# Exploring a nanobody interface with a Chloroflexota carrier domain

The target is a carrier domain-containing protein from Chloroflexota.

Target sequence: MDRTKELTNFVESELAKGRKSNIKPDDDLLSEGIIDSLGILQLVSFIEEKFNIQVDDEDVVLENFQSIASLNNFLSAK

Starting nanobody, numbered sequentially along the chain: QVQLVESGGALVQPGGSLRLSCAASGFTGFILEARWYRQAPGKEREWVAGMDLIRGTTSYEDSVKGRFTISRDDARNTVYLQMNSLKPEDTAVYYCNVRILREYWGQGTQVTVSS

Folding the sequences together gives this model.
């Protein structure tokens, strides 16, 4: 299941809040400062509520949260 | 097994300095926030300092601002609290707290400021 559009919309509207638009799937969300620690917590809450997928502490790694594409791949494997 | 180990607590004279360390091990996710709390005898545990480990921003309780500095060493997976100009009122057990999605606590390290 491809969740790229929904993830992108959430990050742009709720986390970046106008500071960044047109986020590409491979954009680095962490090093570019698009999301911070609160943003990751809010993103996890969105994922669990919207997609009914549980995210655990061990899932909070660079490989999963670095980009929309990485996150979509992680969720698809769930 | 996830562990947080605080160290560096000691008996020091007023005006002295101490550096507390909080070494994290066994974590498979990356830590989002690190914080220091303290608890004096007969009082509730209170927040002292915090750091957003994604952005590196820091915050401090008013009574320690300008005297205490929270910092990190990512290579060692360790968080520090540098405490300068220590006062008897700073006497407490100091606890490290870190958060991924859940919060984790250390066992505490005793700081005593007395002449």
């Amino acid at each position: 299941m491809d969740r790229t559009k929904e993830l992108t919309n959430f990050v742009e509207s709720e986390l970046a809040k106008g500071r960044k638009s047109n986020i590409k799937p491979d954009d680095d969300l962490l090093s570019e400062g698009i999301i911070d620690s609160l943003g990751i917590l809010q993103l996890v809450s969105f994922i669990e509520e919207k997609f009914n997928i549980q995210v655990d502490d061990e899932d909070v790694v660079l490989e999963n949260f670095q980009s929309i594409a990485s996150l979509n791949n992680f969720l698809s494997a769930k | 097994q996830v562990q947080l180990v605080e160290s560096g607590g000691a008996l020091v004279q007023p005006g002295g300095s101490l550096r507390l360390s909080c070494a994290a091990s066994g974590f498979t996710g990356f830590i989002l926030e690190a914080r220091w709390y303290r608890q004096a005898p007969g009082k509730e545990r209170e927040w002292v300092a915090g750091m957003d480990l994604i952005r590196g921003t820091t915050s401090y309780e008013d009574s320690v601002k300008g005297r205490f500095t929270i910092s990190r060493d990512d290579a060692r997976n360790t968080v520090y609290l540098q405490m300068n100009s220590l006062k008897p009122e700073d006497t407490a057990v100091y606890y490290c707290n870190v958060r991924i999605l859940r919060e984790y606590w250390g066992q505490g390290t005793q700081v005593t400021v007395s002449s």

All structures and binding outcomes here are computed rather than measured.

## 1. T28S and I100V

Q: The binder's Thr28 (CDR1) grazes target Glu58 and Val61, while its Ile100 (CDR3) packs against target Asp57 and Val60. What happens if each loses a methyl group?

A: The prediction hardly moves, and the starting design remains the parent, the best design so far. Both smaller residues keep the same partners, so neither methyl seems essential.

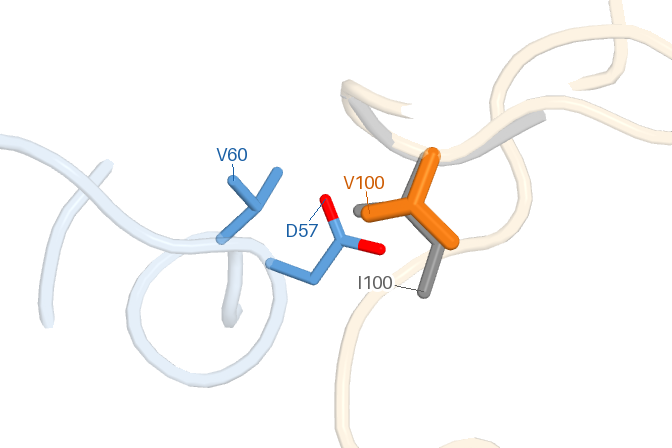
I100V beside target Asp57 and Val60, with the old side chain gray, the new one orange and target residues blue. Dashes in these pictures mark polar contacts in a single prediction; the discussion ignores those that don't recur across predictions.

## 2. L32I and D52I

Q: Binder Leu32 rests on target Ser37, Ile40 and Leu41. In CDR2, Asp52 hydrogen-bonds to that serine, close to the like-charged target Asp36. Can isoleucine serve at both positions?

A: The variant falls far behind in the prediction, with no reliable docking. Isoleucine cannot make aspartate's side-chain hydrogen bonds, though either mutation could be responsible.

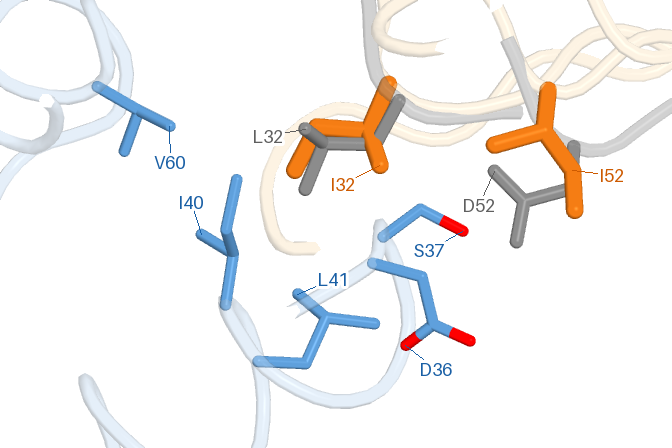
L32I and D52I near target Asp36, Ser37, Ile40 and Leu41.

## 3. G29L and I100L

Q: Binder Gly29 skims target Asp57, Val60 and Val61, and Ile100 leans on the first two. How do leucines fare here?

A: The modelled interface deteriorates sharply, leaving no trustworthy pose. Replacing glycine may crowd or strain CDR1, but the two effects cannot be separated.

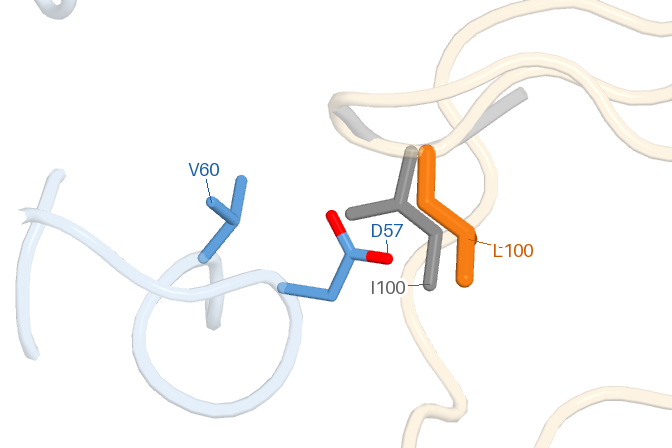
I100L with target Asp57 and Val60.

## 4. R99F and L101Y

Q: Binder Arg99 touches target Leu41. Leu101 sits against target Val44, Val55, Asp56, Asp57 and Val60, its backbone hydrogen-bonded to Asp57. What do aromatic rings do?

A: This variant is predicted to bind far more weakly, and its placement is uncertain. One or both rigid rings may fit poorly where flexible chains lay.

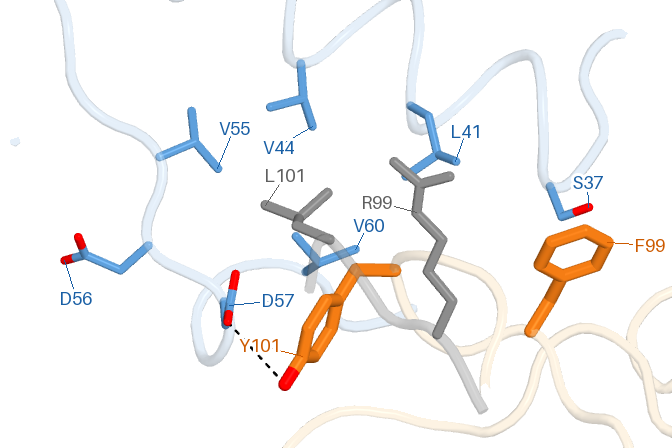
R99F and L101Y among target Leu41, Val44, Val55 and Val60.

## 5. L32V and I100R

Q: Binder Leu32 covers target Ser37, Ile40 and Leu41, and Ile100 meets target Asp57 and Val60. What follows from shortening one and charging the other?

A: The prediction is about level, so the parent stays. Arg100 adds a salt bridge to target Asp57, but Val32 reaches only Ser37, and binder Phe30 loses its backbone bond to target Val60. Gains and losses may cancel.

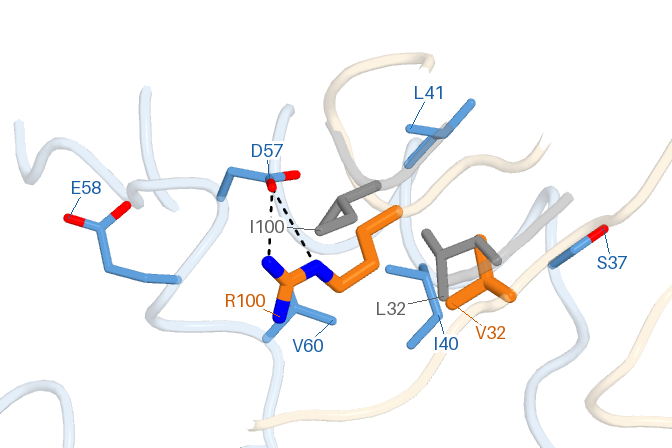
L32V and I100R with target Ser37, Ile40, Leu41 and Asp57.

## 6. L32V and Y104F

Q: What if the same shortening of binder Leu32 accompanies removal of the hydroxyl from Tyr104, which hydrogen-bonds to target Asp57?

A: The variant comes out far behind in the prediction, without a credible pose. Val32 was tolerated alongside Arg100, so the missing hydroxyl or the missing salt bridge might explain the difference.

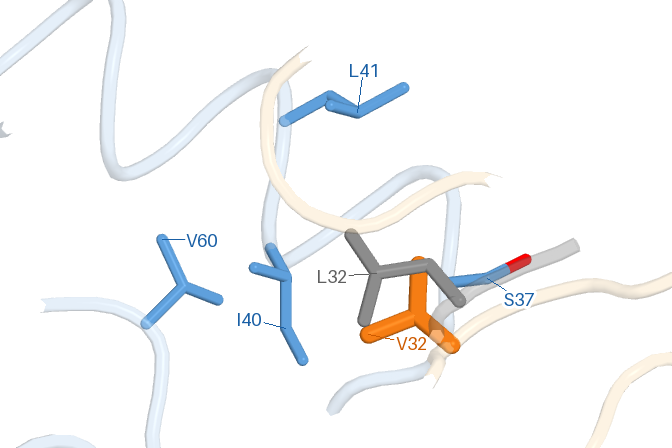
L32V near target Ser37, Ile40 and Leu41.

## 7. L101H

Q: Binder Leu101 nestles against target Val44, Val55 and Val60. Can histidine take its place?

A: The modelled interface deteriorates severely, and no dependable pose emerges. This lone mutation suggests that a polar ring suits the valine patch poorly.

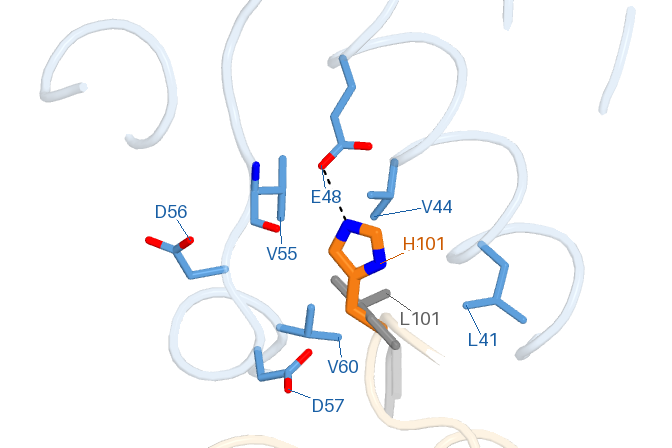
L101H facing target Val44, Val55 and Val60.

## 8. I100P

Q: Binder Ile100 contacts target Asp57 and Val60. What does proline do here?

A: The variant is predicted to bind more weakly. Pro100 keeps Asp57 but loses Val60, and binder Tyr104 stops packing on Asp57. Proline's constrained backbone may reshape CDR3.

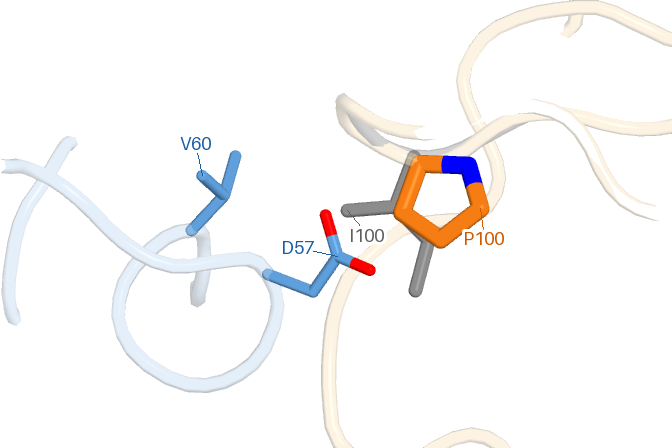
I100P next to target Asp57 and Val60.

## 9. R55S and I100V

Q: Binder Arg55 in CDR2 lies against target Asp36, and Ile100 against Asp57 and Val60. What if both shrink?

A: The modelled interface improves, and this variant becomes the parent. Ser55 only brushes Asp36, Val100 keeps its partners, and binder Leu32 gains a backbone hydrogen bond to target Ser37. That bond also appeared in variant 1 without benefit, so R55S is the likelier contributor, though it is never tried alone.

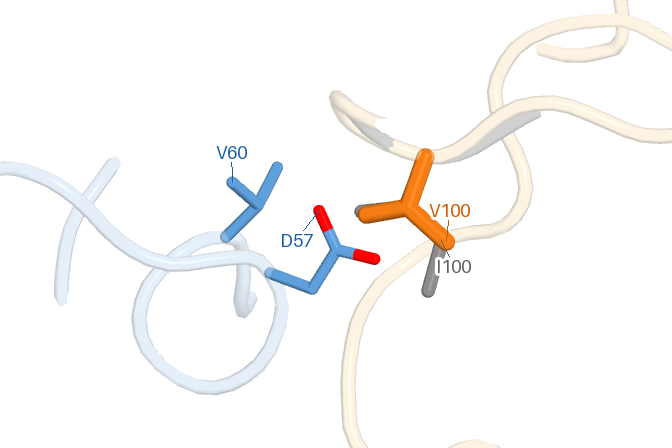
I100V against target Asp57 and Val60.

## 10. F30M

Q: In the parent, binder Phe30 packs against target Leu30, Val60, Val61 and Leu62, sharing a backbone hydrogen bond with Val60. How does methionine compare?

A: It comes out ahead in the prediction and is carried forward. The contacts are unchanged and leave the gain unexplained, although a flexible chain may settle more easily on this hydrophobic surface.

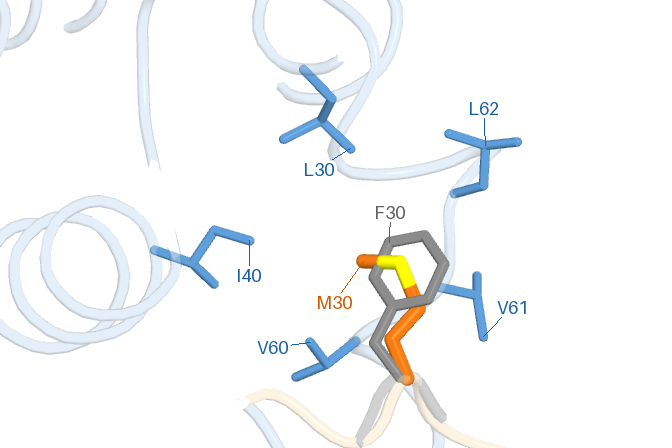
F30M among target Leu30, Val60, Val61 and Leu62.

## 11. G29A and V100I

Q: Binder Gly29 hovers by target Asp57, Glu58, Val60 and Val61, while Val100 touches Asp57 and Val60. Does adding a methyl to each matter?

A: Predicted binding is much the same, and neither mutation is kept. Both residues retain their neighbours, suggesting room for small additions.

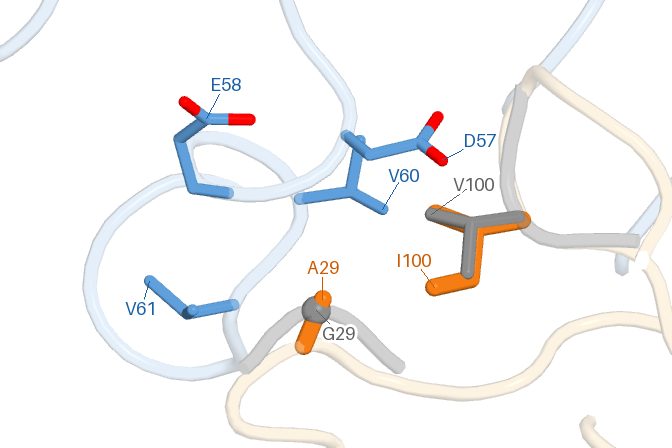
G29A and V100I with target Asp57, Glu58, Val60 and Val61.

## 12. I31P and E33L

Q: In CDR1, binder Ile31 has no lasting target contact, and Glu33 only grazes target Ser37 and Leu41. What do proline and leucine bring?

A: The variant is predicted to bind more tightly and becomes the parent. Leu33 packs against target Ser37 and Leu38, while Pro31 stays clear. Replacing a charge with hydrophobic packing could help, as could stiffening the loop, and their shares are unknown.

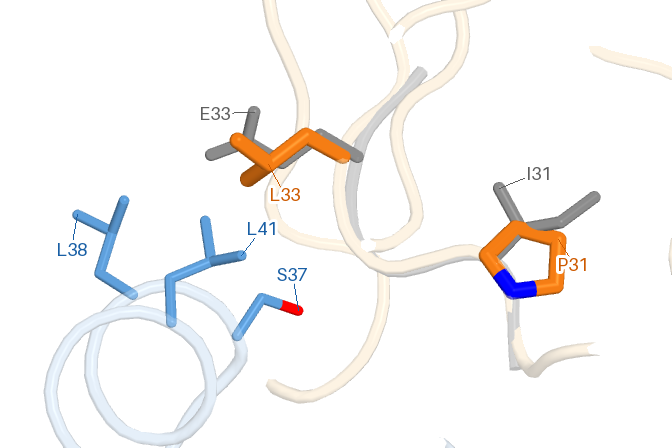
I31P and E33L near target Ser37, Leu38 and Leu41.

## 13. L101S and Y104R

Q: Binder Leu101 covers the target's valine patch, and Tyr104 hydrogen-bonds to target Asp57. How do serine and arginine perform?

A: The modelled interface deteriorates greatly. Ser101 hydrogen-bonds to the backbone of target Val55 and Arg104 forms a salt bridge with Asp57, but leucine's packing vanishes. The polar links probably cannot replace it.

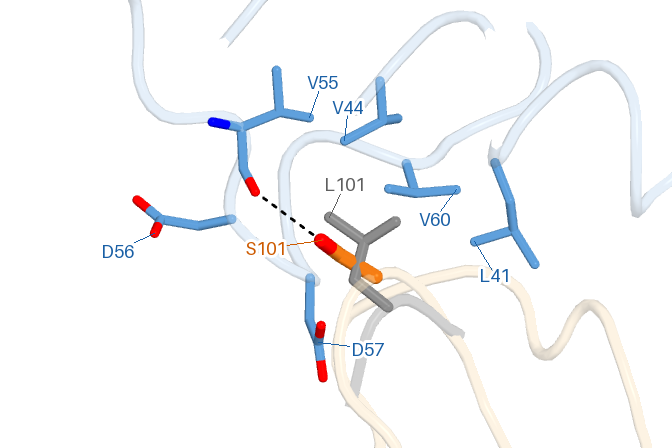
L101S beside target Val44, Val55, Asp57 and Val60.

## 14. G29K and L33G

Q: Binder Gly29 lightly touches target Asp57, Glu58 and Val60, while Leu33 rests on Ser37 and Leu38. What if the first grows and the second loses its side chain?

A: The pair lands far behind in the prediction. Lys29 packs on Asp57 and Glu58 without a salt bridge, Gly33 loses contact, and binder Leu32 loses its bond to target Ser37. Either mutation may unsettle CDR1.

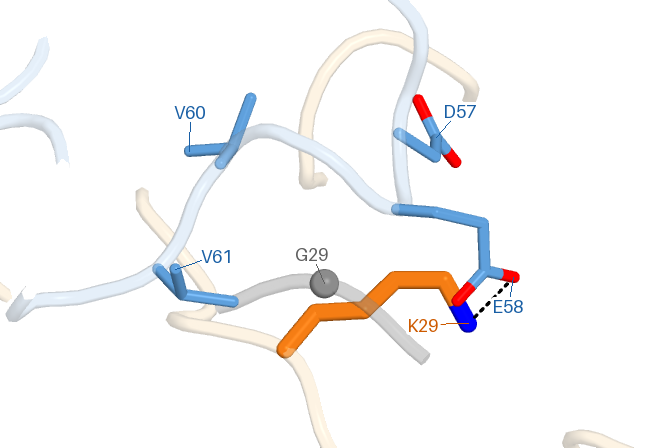
G29K near target Asp57, Glu58 and Val60.

## 15. I54N and L101I

Q: Binder Ile54 lies on target Asp36, Ser37 and Ile40, and Leu101 on the valine patch. What changes with asparagine and isoleucine?

A: The prediction holds steady, as does the parent. Asn54 trades Ile40 packing for another hydrogen bond to Ser37. Ile101 reproduces leucine's contacts, consistent with their similar chemistry.

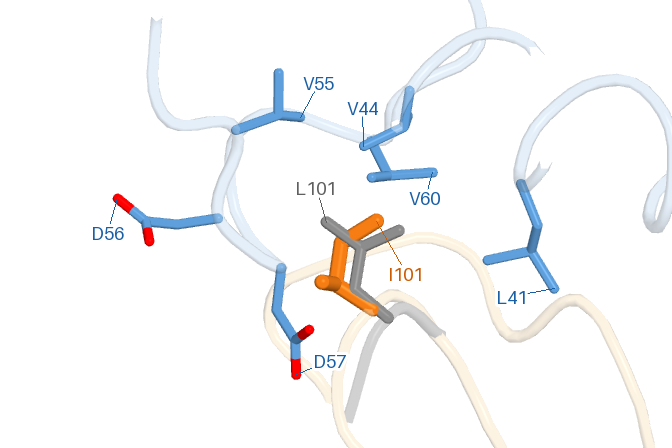
L101I against target Val44, Val55 and Val60.

## 16. M30Y and Y104H

Q: Binder Met30 packs against target Val60 and bonds to its backbone, while Tyr104 hydrogen-bonds to Asp57. How do tyrosine and histidine compare?

A: The variant roughly ties in the prediction and is set aside. Tyr30 keeps the backbone bond but packs on target Leu62 instead. His104 scarcely reaches Asp57, suggesting that tyrosine's bond is dispensable in this setting.

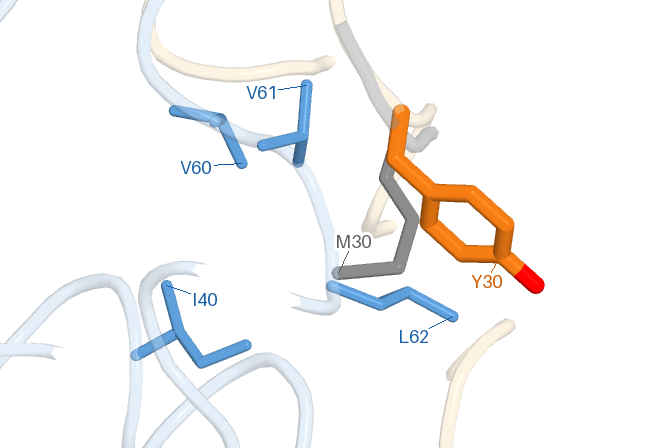
M30Y with target Val60, Val61 and Leu62.

## 17. R102K

Q: Binder Arg102 lies against target Asp57 and hydrogen-bonds to it through its backbone. Does lysine behave differently?

A: Predicted binding is essentially unchanged, so arginine stays. Lys102 makes the same contacts, plausibly because it preserves both the backbone and a long, positive side chain.

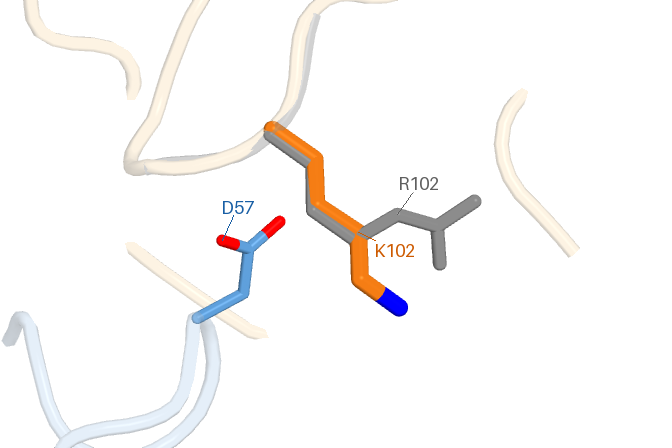
R102K beside target Asp57.

## 18. L53Q and I54L

Q: Binder Leu53 just meets target Ser37, while Ile54 covers Asp36, Ser37 and Ile40. What do glutamine and leucine change?

A: The modelled interface neither improves nor deteriorates appreciably, and the parent stands. Gln53 adds a backbone hydrogen bond to Ser37, and Leu54 keeps isoleucine's partners. This stretch of CDR2 appears accommodating.

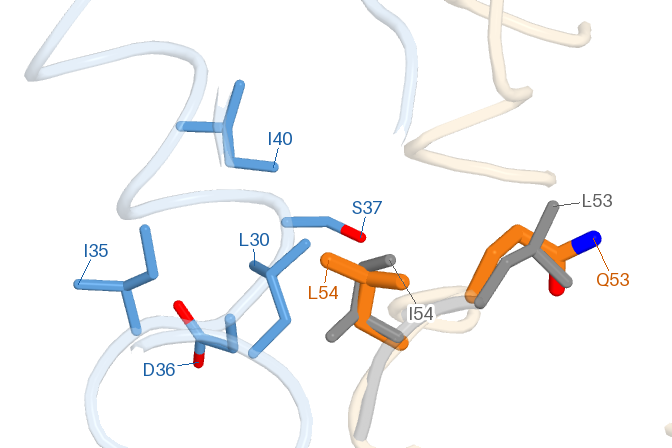
L53Q and I54L near target Asp36, Ser37 and Ile40.

## 19. L33I and L101K

Q: Binder Leu33 packs against target Ser37 and Leu38, and Leu101 against the valines. What happens with isoleucine and lysine?

A: The prediction is about even, and neither is adopted. Ile33 makes only glancing contact. Lys101 still packs on target Val44, forms a salt bridge with Glu48 and hydrogen-bonds to the backbone of Val55. Its carbon chain may partly mimic leucine while its tip finds polar partners.

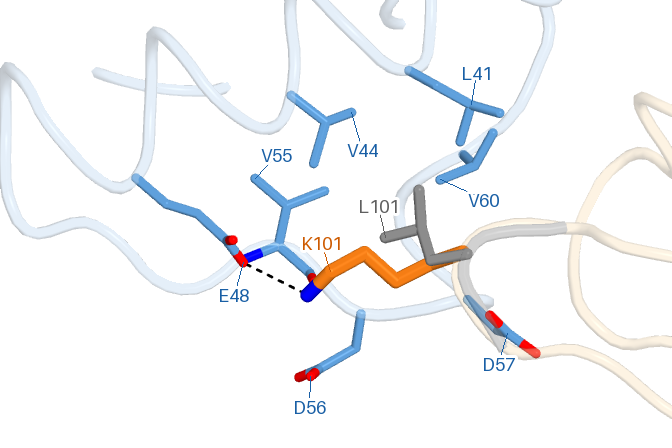
L101K with target Val44, Glu48, Val55 and Asp57.

## What this target wants from a binder

The best design is variant 12, which carries F30M, I31P, E33L, R55S and I100V. It comes out far ahead of the start in the prediction, with a confidently modelled interface.

Final sequence: QVQLVESGGALVQPGGSLRLSCAASGFTGMPLLARWYRQAPGKEREWVAGMDLISGTTSYEDSVKGRFTISRDDARNTVYLQMNSLKPEDTAVYYCNVRVLREYWGQGTQVTVSS

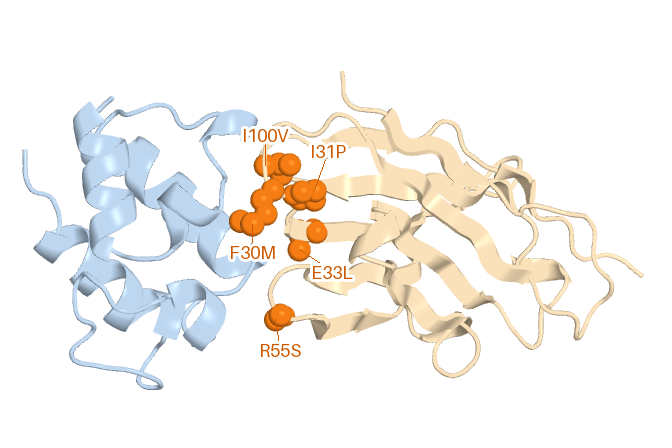
The final complex, with the target pale blue, the binder pale orange and side chains that differ from the start as orange spheres.

Around target Ser37, Leu38, Ile40 and Leu41, the predictions favor leucines at binder positions 32 and 33, with Asp52 hydrogen-bonding to Ser37 and a small serine at 55. Methionine at 30 is preferred over phenylalanine beside target Val60, and tyrosine appears tolerable.

For the target's valine patch, they favor a sizeable non-aromatic chain at binder position 101: leucine, isoleucine or even lysine. Valine or isoleucine suits 100, while the backbones of 101 and 102 hold target Asp57.

The predictions argue against histidine at 101 and proline at 100. Tyrosine or serine at 101, bulky residues at 29, glycine at 33 and isoleucine at 52 also look risky, though each is seen only alongside another mutation. New salt bridges never bring a predicted gain in these variants, so preserving hydrophobic packing looks the safer priority.